# Supplementary Note: Stepwise Mutation of a Minibinder Against a NUDIX Hydrolase

The target is a NUDIX hydrolase from Verrucomicrobiota; the sequence shown may be one domain of it.

Target sequence: MSSEDPIRYKANVAAILRNARGRILVCERLGVDGAWQFPQGGIDDGETPEQALVREVWEEIGVSARDFKIIEKRGPYRYLYGNGRIKRGWHGKEQSYFLCDYTGLDAEIHVDTEHPEFQAFRWIAPVDFRLSWLPEMKRAVYRAVLADFFRIKI

Starting binder sequence: RPSPRSRRRFRYYRLLISFVRRLFVALGDEDLFDFAMDDGSELRQIVYGIVDFFVDFLLDVFGDR

A model of the two together, with the target as the first chain:
């Protein structure tokens, strides 16, 4: 007789910062040339998703909460870790994505933070996003996110 | 604005993490690196602890003052 553990997803948030020209911010993962993604991070105990978003955006790209406004939240979007991996009892992540209007200066964005997660950033038109930038386990989530927020089918 | 030391620290971080990724690729698959380096893992903490040590060492030995 087999036993089955329930699928468990660790809660996570991701930021889609949009500037006045309608471009969205993507960040290149530290040490992985060509791996562009949205800033993201886990929700700590006692945080709301919005508090986690503010903290992660500050920690990863140095952007203050005063410089963006949350417009829309969608989720959860879920993915399993590749090859059946489990991390501390979690089988994958469930993410809430936040579309935010960025109102700060581009010069105030930086990736050389205390413990860097990214090595570069750039603004792109949403239609220029490529799923091939992502590890396989994240591609279905990003496909859904781009369709839901921007009506882009990829 | 980042300082010159902060910019050197960032470059060392980038190089060392890239080296770690190349090791994971050589020993396993690329998904193993992504799994290990996602948040909350013991392996991520070990990797960042080792990287912090070598970054500090490189700054002490090769940094100009």
């Amino acid at each position: 007789m087999s036993s089955e553990d329930p699928i468990r997803y660790k809660a996570n948030v991701a930021a889609i910062l949009r500037n006045a020209r309608g471009r969205i911010l993507v960040c290149e993962r530290l040490g992985v040339d060509g791996a562009w993604q949205f800033p993201q991070g886990g929700i700590d105990d006692g945080e709301t998703p919005e508090q986690a978003l503010v903290r992660e955006v500050w920690e990863e790209i140095g952007v203050s909460a005063r410089d963006f406004k949350i417009i829309e939240k969608r989720g959860p979007y879920r993915y399993l870790y590749g090859n059946g991996r489990i991390k501390r009892g979690w089988h994958g992540k469930e993410q809430s994505y936040f579309l935010c209007d960025y109102t700060g200066l581009d010069a105030e964005i930086h990736v050389d933070t205390e413990h860097p997660e990214f090595q570069a950033f750039r603004w792109i038109a949403p239609v220029d996003f490529r799923l091939s930038w992502l590890p396989e386990m994240k591609r279905a989530v990003y496909r859904a996110v781009l369709a839901d927020f921007f009506r882009i089918k990829i | 604005r980042p300082s010159p030391r902060s910019r050197r620290r960032f470059r060392y971080y980038r190089l060392l993490i890239s080296f770690v990724r190349r090791l994971f690729v050589a020993l396993g698959d690329e998904d193993l690196f992504d799994f290990a380096m996602d948040d909350g893992s013991e392996l991520r903490q070990i990797v960042y602890g080792i990287v912090d040590f070598f970054v500090d060492f490189l700054l002490d030995v090769f940094g100009d003052r």

Every structure and every binding effect described here is computed; none has been measured.

## P2→R and R21→H

For the P2→R, R21→H variant, binding to the target probably improves. Position 2 lies in the loop at the binder's N-terminus, where P2 makes only marginal contact with the target's D112. R2 packs against D112 and forms a salt bridge with it. In helix 1, H21 rests on the target's V32 just as R21 does, while the neighboring I17 and F33 gain contacts with G31 and V32. The new pairing of opposite charges at D112 may contribute, but the two mutations are not separated. Both are carried forward.

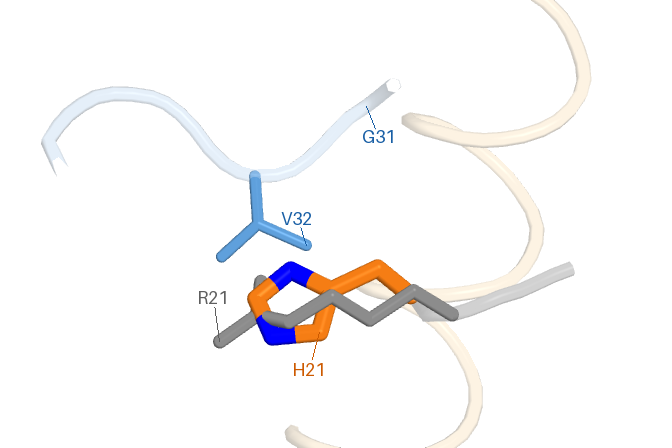
Close-up of R21→H beside the target's G31 and V32, with the old side chain in gray, the new one in orange and the target's residues in blue. Throughout, dashed lines are the polar contacts of just the one model drawn; the text goes by what most predictions agree on, which may be fewer bonds.

## L59→F and F62→Y

Put simply, L59→F with F62→Y makes this binder stick to the target more tightly, according to the prediction. Both positions sit near the end of helix 3, and neither the old nor the new side chains touch the target. Elsewhere, the binder's D39 gains a hydrogen bond to the backbone of G42 and R44 packs on E117, while D31 and D52 lose their hydrogen bonds to N83 and H115. These mixed changes do not explain the gain. Both mutations join the parent sequence.

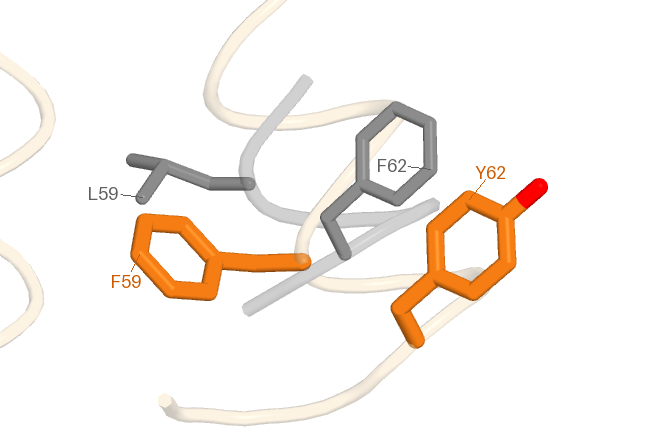
Close-up of L59→F and F62→Y, with the old binder laid onto the new pose and no target residue close enough to be drawn.

## Y13→F and D39→E

If Y13→F and D39→E are applied to the binder, binding is predicted to stay flat. In helix 1, F13 packs on the target's P116 as Y13 does. In the loop before helix 3, E39 still packs on G41 and bonds to the backbone of G42, but it gives up D39's hydrogen bond to N12 and its salt bridge with K93. The binder's D34 meanwhile gains a salt bridge with K138, which may offset part of that loss. The parent sequence stands.

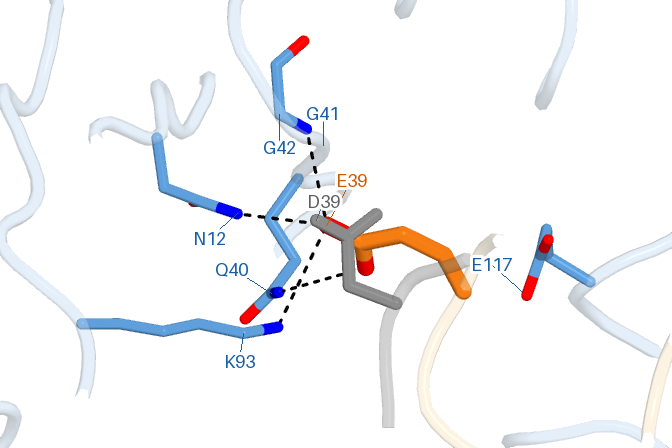
Close-up of D39→E among the target's N12, Q40, G41, G42, K93 and E117.

## R7→Y, Y13→H, H21→N and F35→I

The R7→Y, Y13→H, H21→N, F35→I mutant should bind the target far less avidly than the parent sequence. Position 7, in helix 1, has no contact before or after, and H13 still packs on P116. N21 only grazes G31 and V32, where H21 packs on V32. In helix 2, I35 keeps F35's packing on Y81, R85 and K87 and its backbone hydrogen bond to K87, but it leaves I86. The smaller N21 may cover V32 less well, though four mutations arrive together and none can be singled out. None is kept.

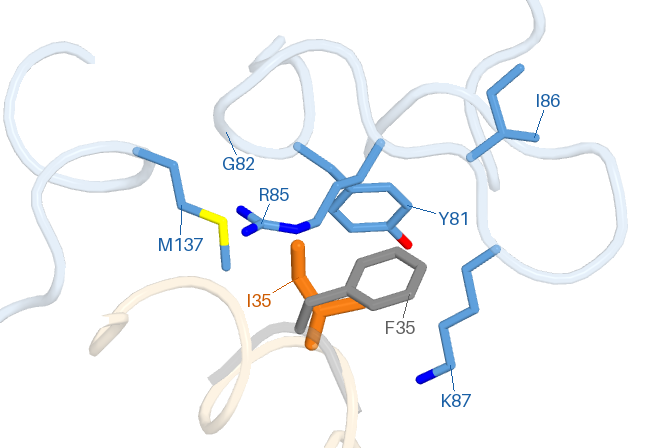
Close-up of F35→I with the target's Y81, G82, R85, I86, K87 and M137.

## D29→S and M37→F

It is D29→S with M37→F that is being evaluated, and the resulting binder is predicted to be a tighter binder of the target than the parent sequence. Both positions are in helix 2. D29 forms a salt bridge with the target's R85, and S29 touches nothing. The binder's D31 now pairs with R85 instead and also bonds to N83. At position 37, methionine and phenylalanine alike come only marginally near the target's R29. The takeover by D31 may explain why losing the charge of D29 does no harm; the source of the gain is less clear. Both mutations are carried forward.

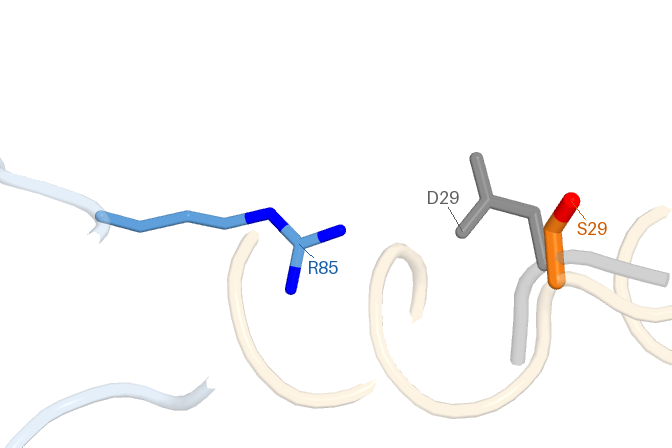
Close-up of D29→S beside the target's R85.

## F33→L and D38→E

For the F33→L, D38→E variant, binding to the target probably deteriorates, and by a large margin. F33, in helix 2, packs on the target's V32; L33 has no steady contact. In the following loop, E38 keeps everything D38 has, namely a hydrogen bond to Y79 and salt bridges with K93 and K138, and adds packing on K93. The binder's Y48 also loses its packing on P116. The missing aromatic ring over V32 is the likelier cause, since the acid's contacts survive, but the pair is not resolved. The parent sequence is unchanged.

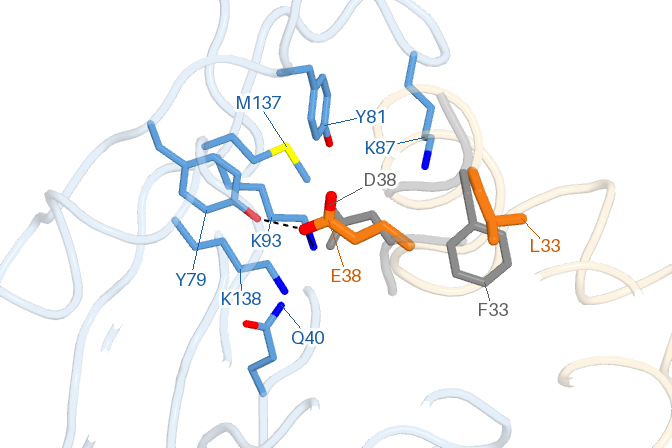
Close-up of D38→E and F33→L near the target's Q40, Y79, Y81, K87, K93, M137 and K138.

## R14→F and D31→W

Put simply, R14→F with D31→W makes this binder stick to the target less tightly, by prediction. In helix 1, R14 packs on the target's L30 and Q119, bonds to Q119 and forms a salt bridge with D33. F14 keeps the packing, extends it to G31 and loses both polar links. In helix 2, D31 bonds to N83 and pairs with R85, whereas W31 merely packs on them. Greasy contact probably does not repay the lost charge pairing, although the share of each mutation is unknown. Neither is kept.

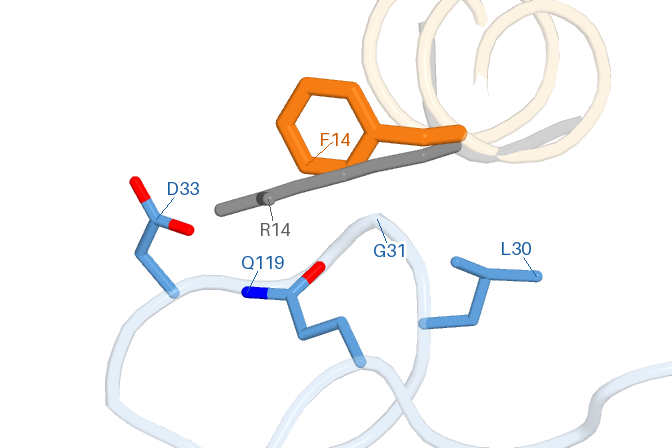
Close-up of R14→F with the target's L30, G31, D33 and Q119.

## F37→M and R44→Y

If F37→M and R44→Y are applied to the binder, binding is expected to stay flat. M37, in helix 2, hovers near the target's R29 much as F37 does. R44, at the start of helix 3, packs on E117 and forms a salt bridge with it, but it also lies close to the like-charged R29. Y44 makes only slight contact with L30 and E117. Losing an attraction and a repulsion together may roughly cancel out. The parent sequence stands.

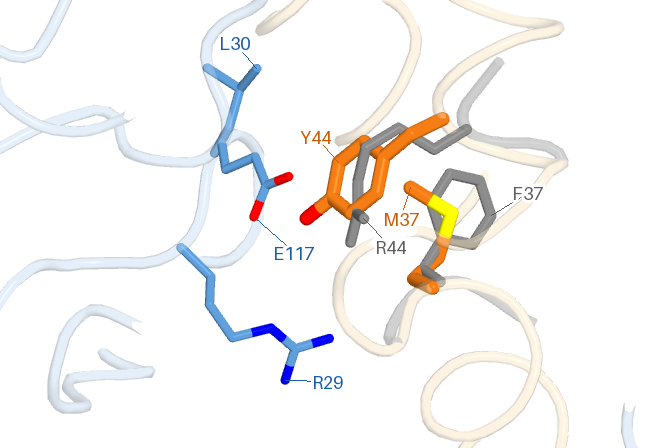
Close-up of R44→Y and F37→M near the target's R29, L30 and E117.

## Y13→N and D39→I

The Y13→N, D39→I mutant should bind the target just as the parent sequence does. N13 retains the packing on P116. At position 39, the change is greater: D39 bonds to the target's N12 and Q40 and pairs with K93, while I39 abandons all three and packs on E117 and F118. Nonpolar contact with F118 may compensate for the lost polar links. Neither mutation is carried forward.

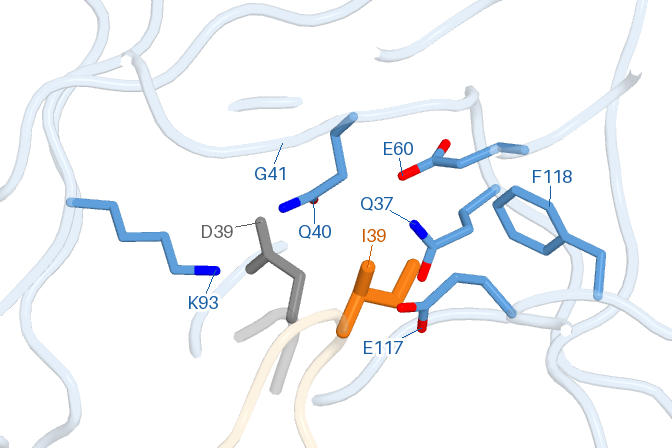
Close-up of D39→I among the target's Q37, Q40, G41, E60, K93, E117 and F118.

## S29→R and F35→I

It is S29→R with F35→I that is being evaluated, and the resulting binder is predicted to be as tight a binder of the target as the parent sequence. S29 touches nothing, and the arginine that replaces it comes close to the target's like-charged R85. I35 keeps the packing on Y81, R85 and K87 and the backbone hydrogen bond to K87, losing only I86. Isoleucine, also bulky and greasy, probably stands in adequately for phenylalanine here. The parent sequence is unchanged.

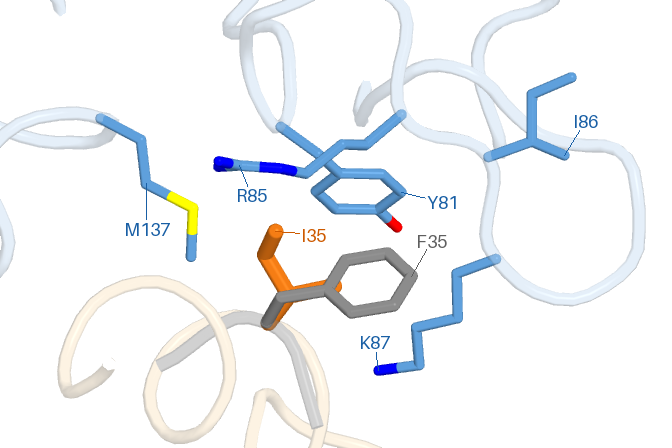
Close-up of F35→I with the target's Y81, R85, I86, K87 and M137.

## L32→Q, D34→L, F35→M and D38→W

For the L32→Q, D34→L, F35→M, D38→W variant, binding to the target probably deteriorates severely. In helix 2, Q32 loosens L32's packing on R85, L34 loses D34's salt bridge with the target's R29 and its packing on P135, and M35 gives up I86 and K87 while keeping its backbone bond to K87. In the loop, W38 packs on R29 but forfeits D38's bond to Y79 and salt bridges with K93 and K138. Removing two acids that face basic residues is a plausible cause, though four mutations are mixed. None is kept.

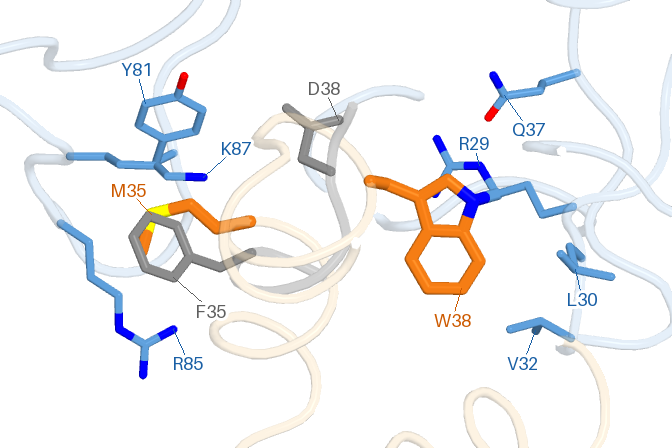
Close-up of D38→W and F35→M near the target's R29, L30, V32, Q37, Y81, R85 and K87.

## R9→K

Put simply, R9→K makes this binder stick to the target more tightly, as modelled. Position 9 is in helix 1, and neither the arginine nor the lysine has a steady contact with the target. The mutation preserves the positive charge, and no other contact changes, so the interface offers no explanation. K9 enters the parent sequence.

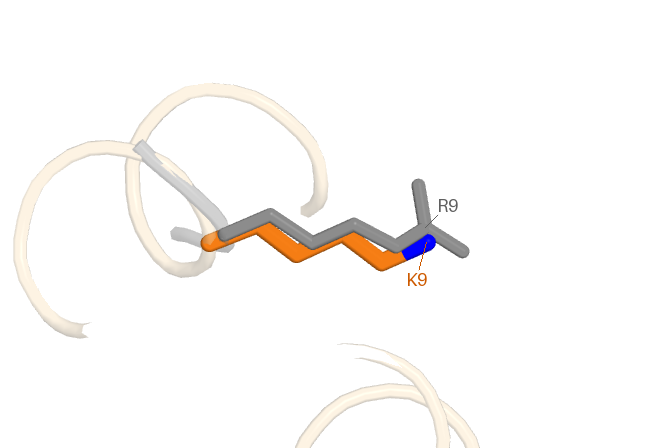
Close-up of R9→K, with no target residue close enough to be drawn.

## F35→H, A36→G, F37→W and D38→A

If F35→H, A36→G, F37→W and D38→A are applied to the binder, binding is predicted to go down sharply. H35 still packs on Y81 and K87 but loses R85, I86 and the backbone hydrogen bond to K87. G36 drops a marginal contact with K87, and W37 shifts from the edge of the target's R29 to that of L30. A38 touches nothing, so the bond to Y79 and the salt bridges with K93 and K138 all vanish. The loss of an acid facing two lysines probably matters, but the mutations cannot be disentangled. The parent sequence stands.

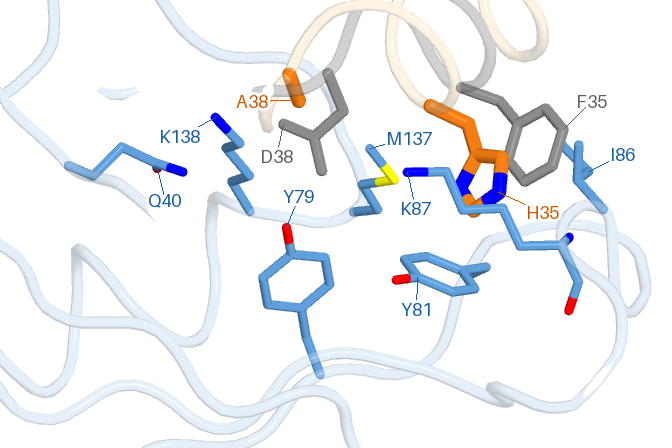
Close-up of F35→H and D38→A near the target's Q40, Y79, Y81, I86, K87, M137 and K138.

## F35→D

The F35→D mutant should bind the target less avidly than the parent sequence. This mutation stands alone. D35 keeps some packing on Y81 and the backbone hydrogen bond to K87, and it gains a salt bridge with R85, but the packing on I86 and K87 disappears. In the nearby loop, D38 loses its bond to Y79. A small, charged side chain is probably a poor substitute for a broad greasy one here, even with a basic partner at hand. F35 remains.

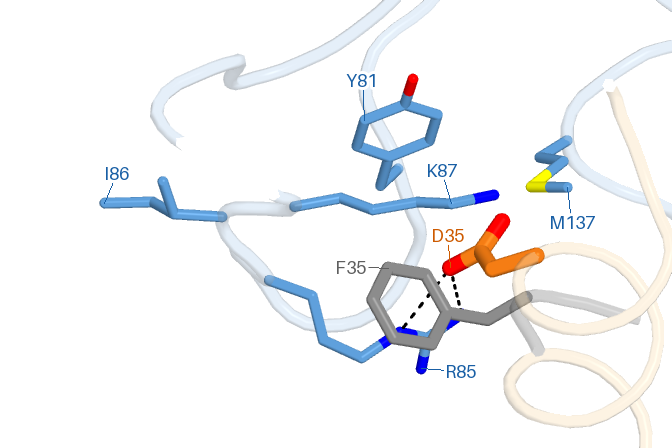
Close-up of F35→D with the target's Y81, R85, I86, K87 and M137.

## R2→N, L15→R, V20→I and G40→E

It is R2→N, L15→R, V20→I and G40→E that are being evaluated, and the resulting binder is predicted to be a tighter binder of the target than the parent sequence. N2 barely reaches D112, on which R2 packs. Positions 15 and 20, in helix 1, have no target contact before or after. In the loop before helix 3, G40 only brushes R88, whereas E40 packs on it and forms a salt bridge with K93. That new acid among basic residues may help, though the four mutations are not separated. All four are carried forward.

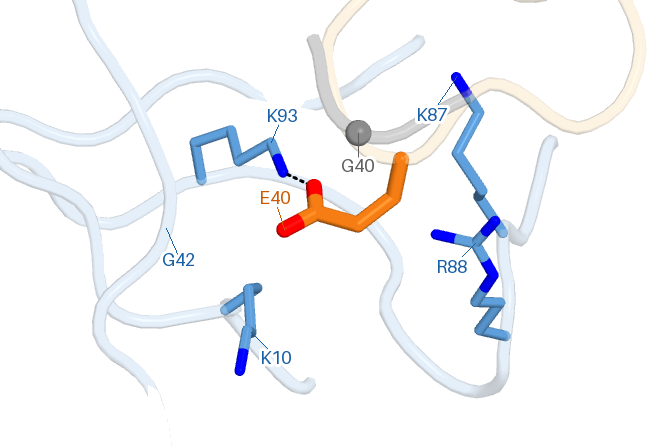
Close-up of G40→E among the target's K10, G42, K87, R88 and K93.

## L32→I and F35→Y

For the L32→I, F35→Y variant, binding to the target probably persists unchanged. I32 makes weaker contact with R85 than L32 does. Y35 keeps all of F35's packing, on Y81, R85, I86 and K87, along with the backbone bond to K87, and adds a hydrogen bond to the backbone of I86. The binder's D31 loses its bond to N83. Keeping an aromatic ring at position 35 probably preserves what matters there. The parent sequence is unchanged.

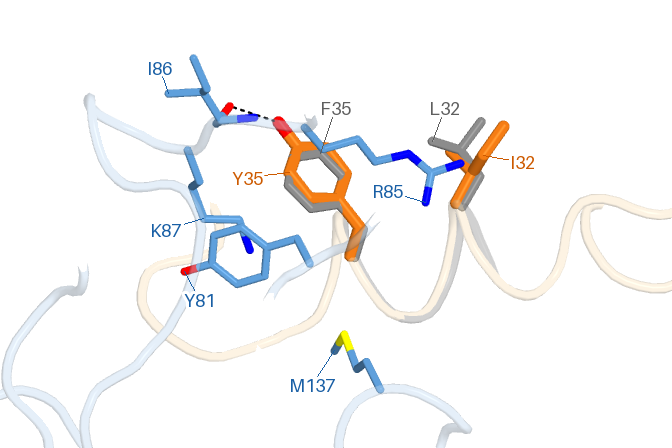
Close-up of F35→Y and L32→I with the target's Y81, R85, I86, K87 and M137.

## D31→E and L32→S

Put simply, D31→E with L32→S makes this binder stick to the target just as before, by prediction. E31 keeps the hydrogen bond to N83 but loses D31's salt bridge with R85. One position along helix 2, S32 exchanges L32's packing on R85 for a hydrogen bond to the same residue. That new polar link may offset the lost salt bridge. Neither mutation is kept.

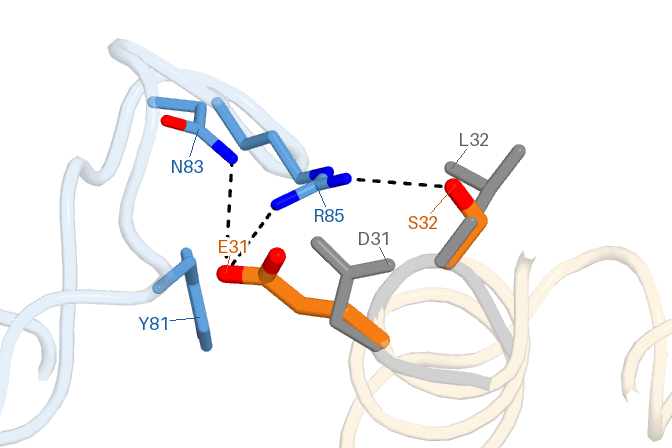
Close-up of D31→E and L32→S near the target's Y81, N83 and R85.

## F35→A

If F35→A is applied to the binder, binding is expected to go down. Again a single mutation, it strips away the packing on Y81, R85, I86 and K87 and leaves only the backbone hydrogen bond to K87. D31 also loses its salt bridge with R85, while D38 gains one with K93. Because the backbone bond survives, the missing bulk of the side chain is the probable cause. F35 stays.

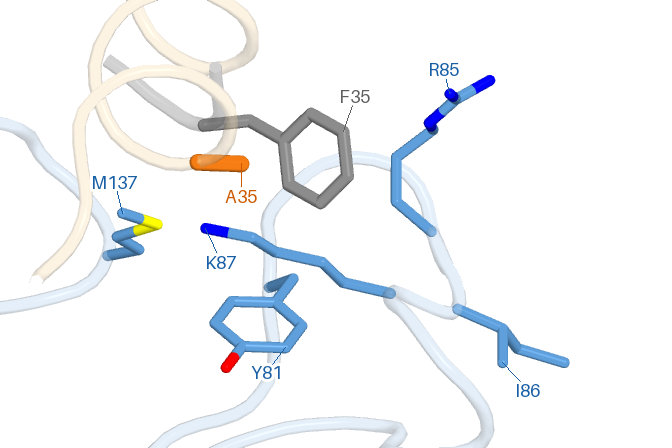
Close-up of F35→A with the target's Y81, R85, I86, K87 and M137.

## E42→D and Y48→R

The E42→D, Y48→R mutant should bind the target less avidly than the parent sequence. Both positions are in helix 3. D42 preserves E42's salt bridge with R88. Y48 packs on H115 and P116 and bonds to the backbone of both; R48 keeps packing on H115 and bonds to it, but abandons P116. Loss of the aromatic ring is the likelier cause, given that the contact at position 42 is intact, but the pair is untested separately. Neither mutation is carried forward.

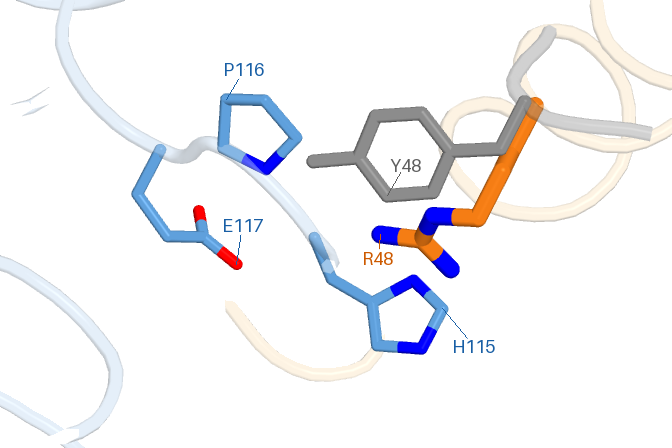
Close-up of Y48→R with the target's H115, P116 and E117.

## Final Design

The best design overall is the one reached with R2→N, L15→R, V20→I and G40→E. Relative to the start, it carries P2→N, R9→K, L15→R, V20→I, R21→H, D29→S, M37→F, G40→E, L59→F and F62→Y, and its predicted improvement in binding is large.

Final binder sequence: RNSPRSRRKFRYYRRLISFIHRLFVALGSEDLFDFAFDDESELRQIVYGIVDFFVDFLFDVYGDR

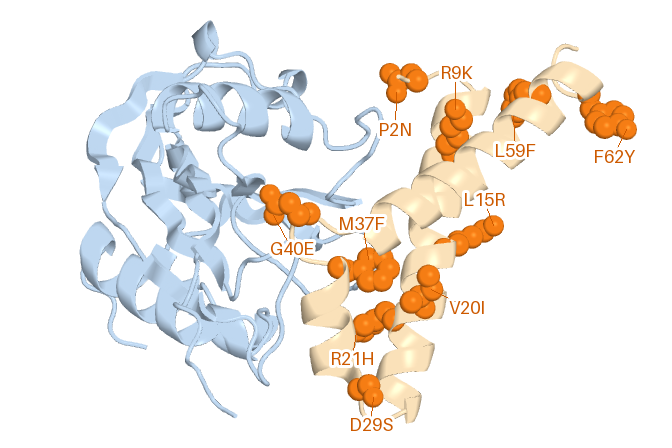
The whole final complex, with the target in pale blue, the binder in pale orange and the side chains that differ from the start as orange spheres.

## What This Target Wants From a Binder

The predictions favor a large, greasy side chain at position 35, over the target's Y81, R85, I86 and K87. This is the best-supported lesson: alanine and aspartate each weaken predicted binding on their own, while tyrosine and isoleucine are tolerated in pairs, although isoleucine also appears in one much weaker group.

The target's basic residues, R29, R85, R88, K93 and K138, call for acids. In the final model, D34, D31, E42, E40 and D38 supply them. Replacing D38 with tryptophan or alanine coincides with large predicted losses, always in company. D31 tolerates glutamate in a pair, but tryptophan there belongs to a weaker one. Position 39 is more forgiving, accepting glutamate or isoleucine in neutral pairs.

Aromatic rings seem to suit V32, through F33, and H115 with P116, through Y48; the evidence for both comes from unresolved pairs. R14, which combines packing on L30 with polar reach, also looks worth keeping. Positions 13 and 44 accept quite different side chains without predicted loss.

What to avoid, then, is a small or charged residue at position 35 and the removal of acids that face the basic patch. Some predicted gains, such as R9→K, arise away from any visible contact, so the interface alone does not account for everything.